Biochemist: The target is a helix-turn-helix domain protein from Pseudofrankia.

Its sequence: MAANRTSTSVRTPLPHELREERRQAGRTQREVADEMDWSESKIYRIEKGEVGISTTDLKALLSYYRVTDEDRISYLIRMRRAGREAGPPGS

The starting minibinder: MSAETRRIVEMVLDDMRRMGFINPSQSPKYVDFLTALVEFVKNGGSDASEFISQRKSRFPELSDESFDFIEYQVEDYVR

Backbone model:
Amino acid sequence: MAANRTSTSVRTPLPHELREERRQAGRTQREVADEMDWSESKIYRIEKGEVGISTTDLKALLSYYRVTDEDRISYLIRMRRAGREAGPPGS
Amino acid sequence: MSAETRRIVEMVLDDMRRMGFINPSQSPKYVDFLTALVEFVKNGGSDASEFISQRKSRFPELSDESFDFIEYQVEDYVR
Repeated sequence: MAANRTSTSVRTPLPHELREERRQAGRTQREVADEMDWSESKIYRIEKGEVGISTTDLKALLSYYRVTDEDRISYLIRMRRAGREAGPPGS
Repeated sequence: MSAETRRIVEMVLDDMRRMGFINPSQSPKYVDFLTALVEFVKNGGSDASEFISQRKSRFPELSDESFDFIEYQVEDYVR
């Protein structure tokens, strides 16, 4: 049982995880926007949880960040799906 | 002030303009604040949120989102 059970955001951690993957990859939001052909506002709002991300875009983003661990990739895709089906938690 | 700090400040200002948080003509008024913030983070300051919170009342035209964005960008460029 993970120690993060003290957190109330289990169903919405994807935005935070995506920021951490970008930072670990050493990328700015501007660089991501250029790569994905997005506005800079879109990547910022995705990382804040205000705008969702499609599965296709999520996979492209993880490839750009060079995330290669299949278990990590599958986890993030499941997290995206769980967050989309649950809807915003009201915050 | 180092050339690196000037470069980061200019990058943050450009990002703020691209996001629509400031008009292009507003950039000069934020230079001293951003310089101090960048230097704070470069010198190992650990609480950029508090640094900003203590100073943000001087810029009532900027939203809380703008200040959150400034913090994000400065930490990304410095670290």

Structural biologist: Every structure and effect on binding here comes from computation, not experiment.

Biochemist: Does the binder variant D68I, F69I, D76F, Y77H weaken or strengthen the grip?

Structural biologist: It greatly weakens the predicted grip against the starting design, our reference. Binder D76 gives up salt bridges to target R22 and R23, while F69 and Y77, which rest against target Y44 and T28, both shrink. No reliable binding arrangement emerges, so new contacts are unknown.

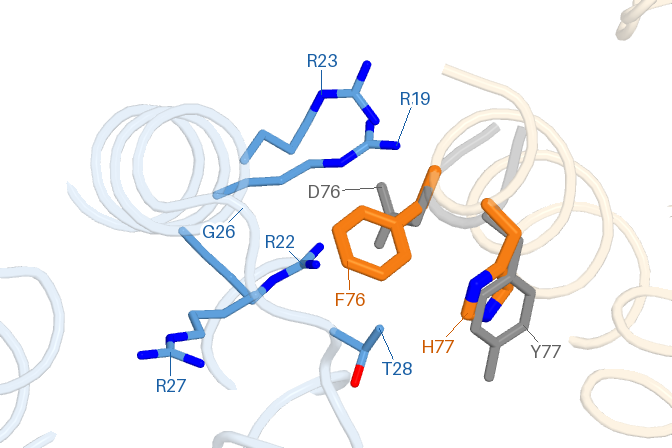
D76F and Y77H overlaid on the reference near target R22, R23 and T28, with old side chains gray, new ones orange and target residues blue. In every panel, a dashed line is a polar contact in that particular model; the text follows the consensus of the predictions, so the two can differ.

Biochemist: Does E65D, D68S, Y72A, D76L gain or lose affinity?

Structural biologist: It loses much of its predicted affinity. Leucine cannot replace binder D76's charge, alanine removes the ring lying against target R19 and Y44, and E65D shortens the acid reaching target R45. Any of these could contribute.

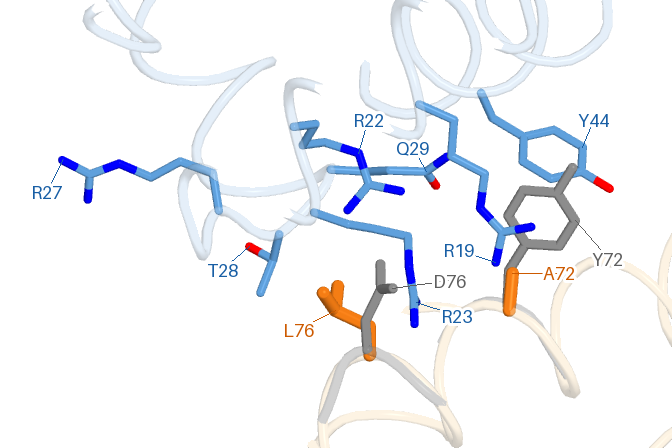
Y72A and D76L overlaid near target R19, R22, R23 and Y44.

Biochemist: Would you keep or drop E65N, D68E, Y72F, D76N?

Structural biologist: Drop it; modelled binding suffers. Neutral amides replace the acids paired with target R45, R22 and R23, plausibly reducing attraction to those positive charges.

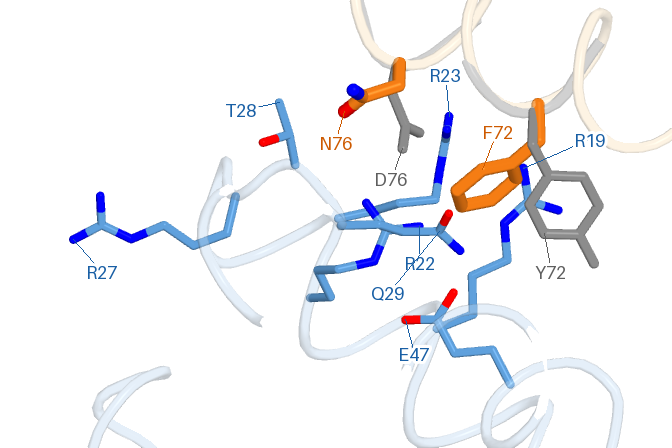
Y72F and D76N overlaid near target R19, R22 and R23.

Biochemist: Is D76N alone worth pursuing?

Structural biologist: No, it is predicted to bind far worse. Asparagine is about aspartate's size but cannot form salt bridges with target R22 and R23, suggesting that charge matters here. The contacts don't explain why the previous variant, which includes D76N, suffers less.

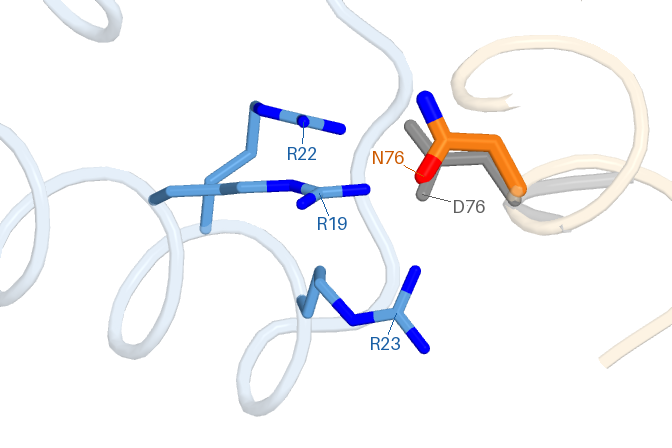
D76N overlaid near target R19, R22 and R23.

Biochemist: Briefly: Y72K, Q73M, E75D, Y77K and binding?

Structural biologist: They severely impair it in the model. Lysines replace the rings touching target R19, Y44 and T28. Added positive charge probably suits this arginine-rich surface poorly, though no replacement is isolated.

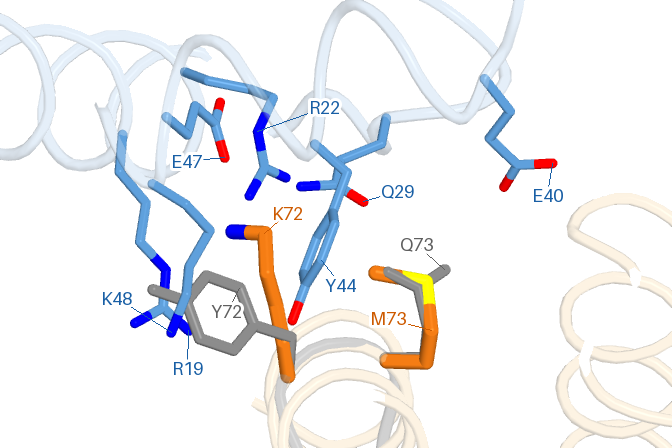
Y72K and Q73M overlaid near target R19, Q29 and Y44.

Biochemist: Would M19L compromise the hold?

Structural biologist: Yes, the predicted hold weakens. Binder M19, on helix 1, nestles against target E40, S41 and Y44. Leucine is also hydrophobic, but its branched shape may fit less well than flexible methionine.

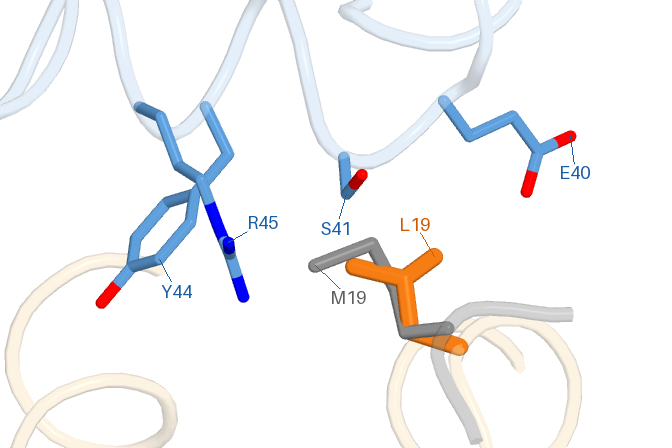
M19L beside target E40, S41 and Y44.

Biochemist: Does R18G, E65P, D68K, Y72W weaken or strengthen the grip?

Structural biologist: It sharply weakens the computed grip. The binder loses its acid for target R45 and places a lysine near target K48. Glycine and proline may also destabilize binder helices 1 and 4.

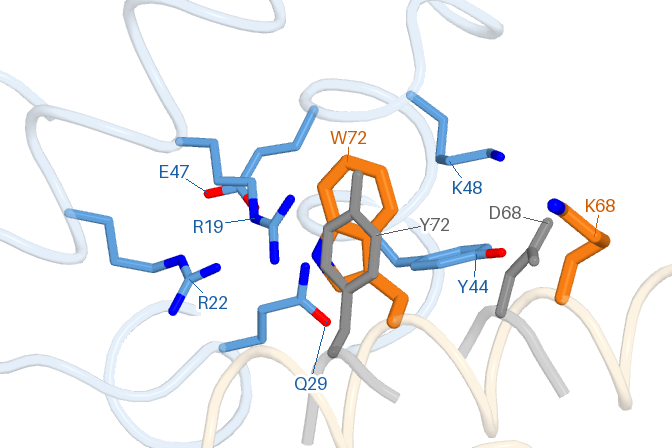
Y72W and D68K near target R19, Y44 and K48.

Biochemist: Does M19S, Y72E, D76Y, Y77W gain or lose affinity?

Structural biologist: Predicted affinity falls steeply. Binder M19's packing surface and D76's charge both go. Each position is sensitive on its own, but their shares here cannot be separated.

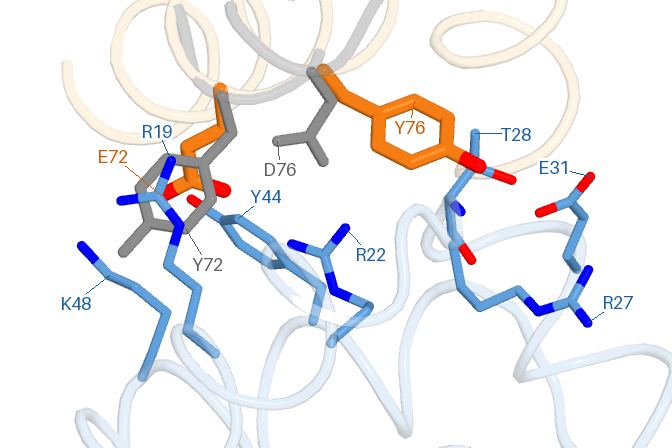
D76Y and Y72E overlaid near target R19, R22 and Y44.

Biochemist: Would you keep or drop E10D, R18H, S25G, Y72G?

Structural biologist: Either way; predicted binding hardly shifts, so the reference stays. Binder H18 still touches target R30, without arginine's like charge, and positions 10 and 25 make no lasting target contact. G72 only grazes target R19 and loses Y44, so the ring is either dispensable or compensated for.

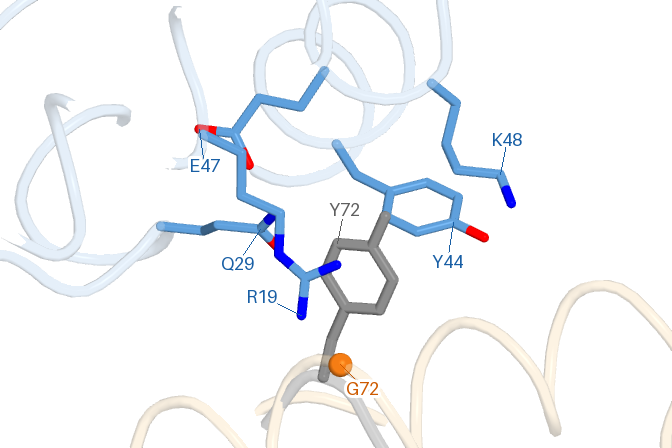
Y72G near target R19, Y44 and K48.

Biochemist: Is D76T worth pursuing?

Structural biologist: No, expected binding is much worse. Threonine, like asparagine, is polar but neutral, which again suggests that target R22 and R23 need a charged partner.

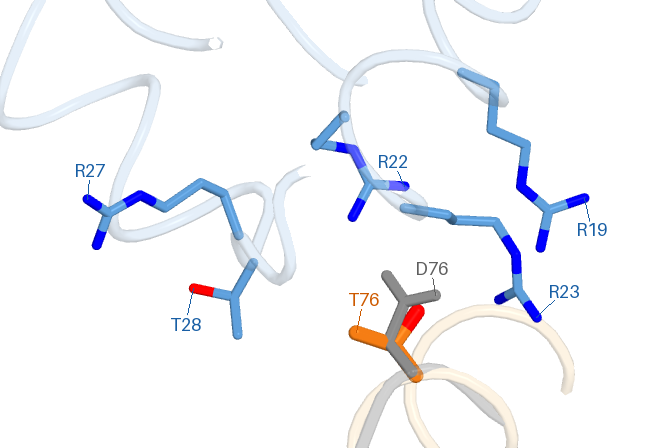
D76T overlaid near target R22 and R23.

Biochemist: Briefly: D14W, D15K, R18N, Y72L and binding?

Structural biologist: They badly impair predicted binding. Binder D14's salt bridge to target R30 goes. Although D15K and R18N remove like charges near target E40 and R30, no dependable complex emerges to show what the new residues do.

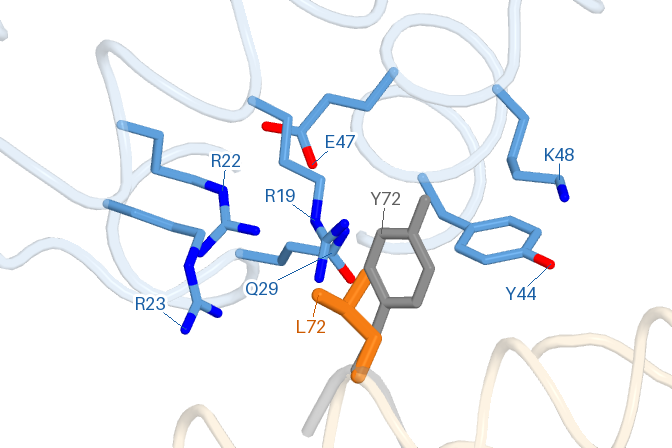
Y72L near target R19, Y44 and K48.

Biochemist: Would S25E, K56R, I70V, Y72D compromise the hold?

Structural biologist: Unlikely; the modelled hold is about the same, and the reference stands. Binder D72 keeps contact with target Y44, adding salt bridges to R19 and K48 and a backbone hydrogen bond with R19. Binder R79 now meets target R23; the other replacements make no steady contact. The cost of stripping water from charges may offset the gains.

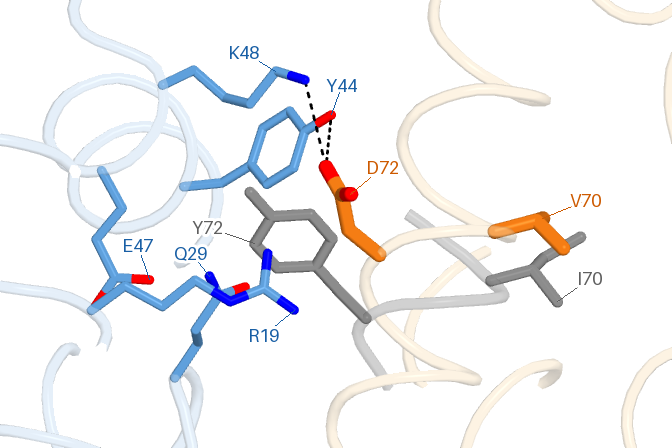
Y72D and I70V with target R19, Y44 and K48.

Biochemist: Does F69L, Y72F, E75K, R79M weaken or strengthen the grip?

Structural biologist: It weakens the predicted grip. Both binder rings against target Y44 change, and E75K puts positive charge near target R19 and R23. Poorer packing or repulsion could be responsible.

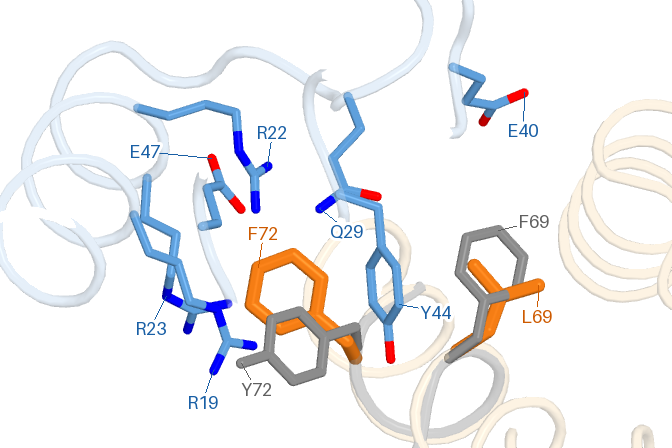
Y72F and F69L overlaid near target R19, E40 and Y44.

Biochemist: Does Y72I gain or lose affinity?

Structural biologist: It gains greatly in predicted affinity and becomes the reference. Isoleucine touches target R19 and Y44, as tyrosine does. The gains lie elsewhere: binder D68 hydrogen-bonds to target Y44, F69 reaches target E40, and D14 presses against target R30. Perhaps a compact hydrophobic side chain lets its neighbors settle closer while supplying packing that glycine and aspartate cannot match.

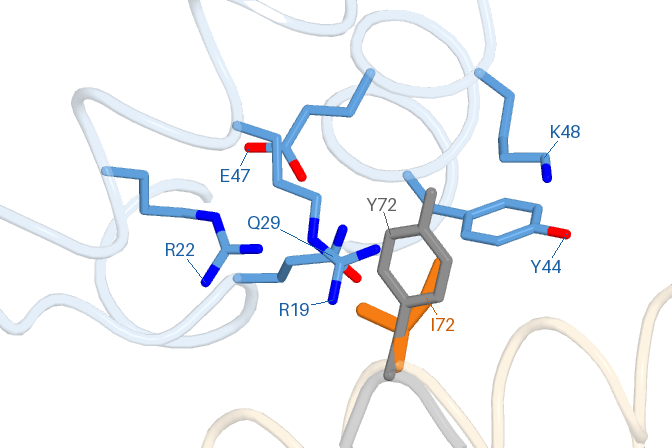
Y72I beside target R19, Y44 and K48.

Biochemist: With I72 carried forward, would you keep or drop D14P, R18Q, E65F, D76A?

Structural biologist: Drop it; computed binding suffers heavily. It removes the acids paired with target R30, R45, R22 and R23, and proline may distort binder helix 1.

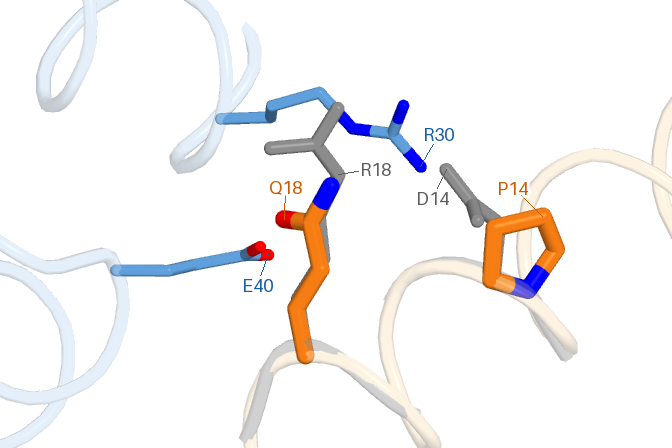
R18Q and D14P overlaid near target R30 and E40.

Biochemist: Is M19D worth pursuing?

Structural biologist: No, it is predicted to bind far worse. A short acid replaces the methionine lying across target E40, S41 and Y44, probably sacrificing packing while repelling E40.

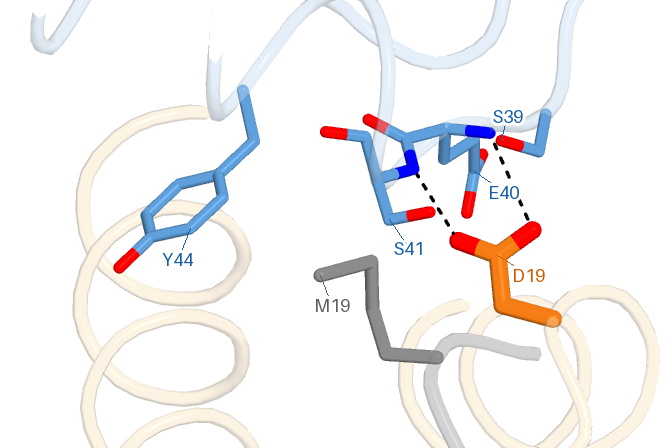
M19D beside target E40, S41 and Y44.

Biochemist: Briefly: R18N, S27Y, Q54E, Y77R and binding?

Structural biologist: They improve predicted binding, and all four enter the reference. Binder N18 hydrogen-bonds to target E40, where arginine had crowded the like-charged target R30. That may help, but it isn't isolated. Binder R77 keeps contact with target T28 while bringing its own charge near R30, and binder D14 loses its R30 contacts. Binder Y27 and E54 have no lasting target partner.

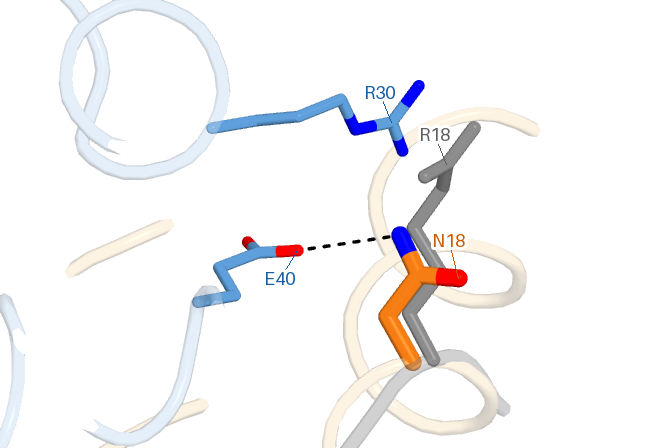
R18N near target R30 and E40.

Biochemist: Would E65S, F69N, I72L, D76E compromise the hold?

Structural biologist: Yes, severely, according to the prediction. Binder E65, F69 and I72 all lean on target Y44, and serine cannot form the salt bridge to target R45. D76E keeps the charge with a longer reach; its own effect is unknown.

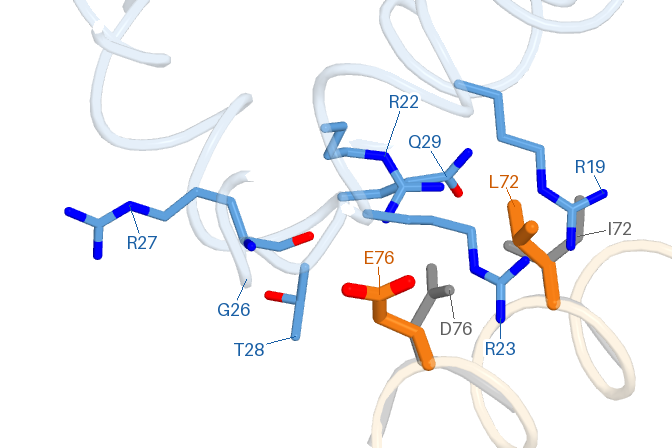
D76E and I72L overlaid near target R19, R22 and R23.

Biochemist: Does F69P, Q73M, D76P, R77M weaken or strengthen the grip?

Structural biologist: It greatly weakens the modelled grip. Two prolines probably disrupt binder helix 4, which also loses its ring against target Y44, its hydrogen bond to Q29 and its salt bridges to R22 and R23.

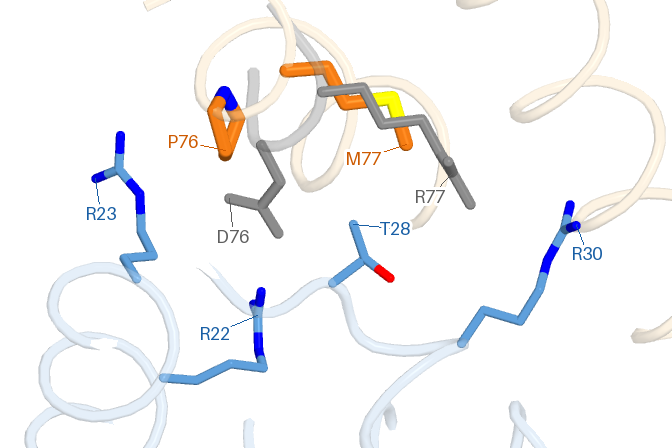
R77M and D76P overlaid near target R22, R23, T28 and R30.

Biochemist: Which design is best overall?

Structural biologist: The one carrying R18N, S27Y, Q54E, Y72I and Y77R. It is predicted to bind far better than the start, with a confidently modelled interface.

Its sequence: MSAETRRIVEMVLDDMRNMGFINPSQYPKYVDFLTALVEFVKNGGSDASEFISERKSRFPELSDESFDFIEIQVEDRVR

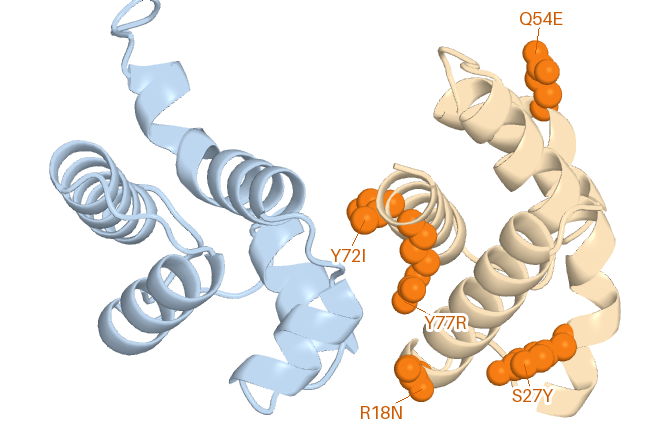
The final complex, with the target pale blue, the binder pale orange and changed side chains as orange spheres.

Biochemist: What does this target want from a binder?

Structural biologist: The predictions favor acids facing its positive charges, around a hydrophobic patch on target Y44. Binder D76, paired with target R22 and R23, has the clearest support. In the final model, binder D15, E65 and D68 also pair with target R30, R45 and K48, respectively.

Against target Y44, they favor the binder's flexible M19, aromatic F69 and compact I72, though F69 is never replaced alone. Binder amides N18 and Q73 supply hydrogen bonds to target E40 and Q29, with their individual value uncertain.

They disfavor neutralizing binder D76 or replacing M19 with leucine or aspartate. Prolines in the contacting helices and lysines facing the target's basic residues also look best avoided, though that evidence comes only from combined replacements.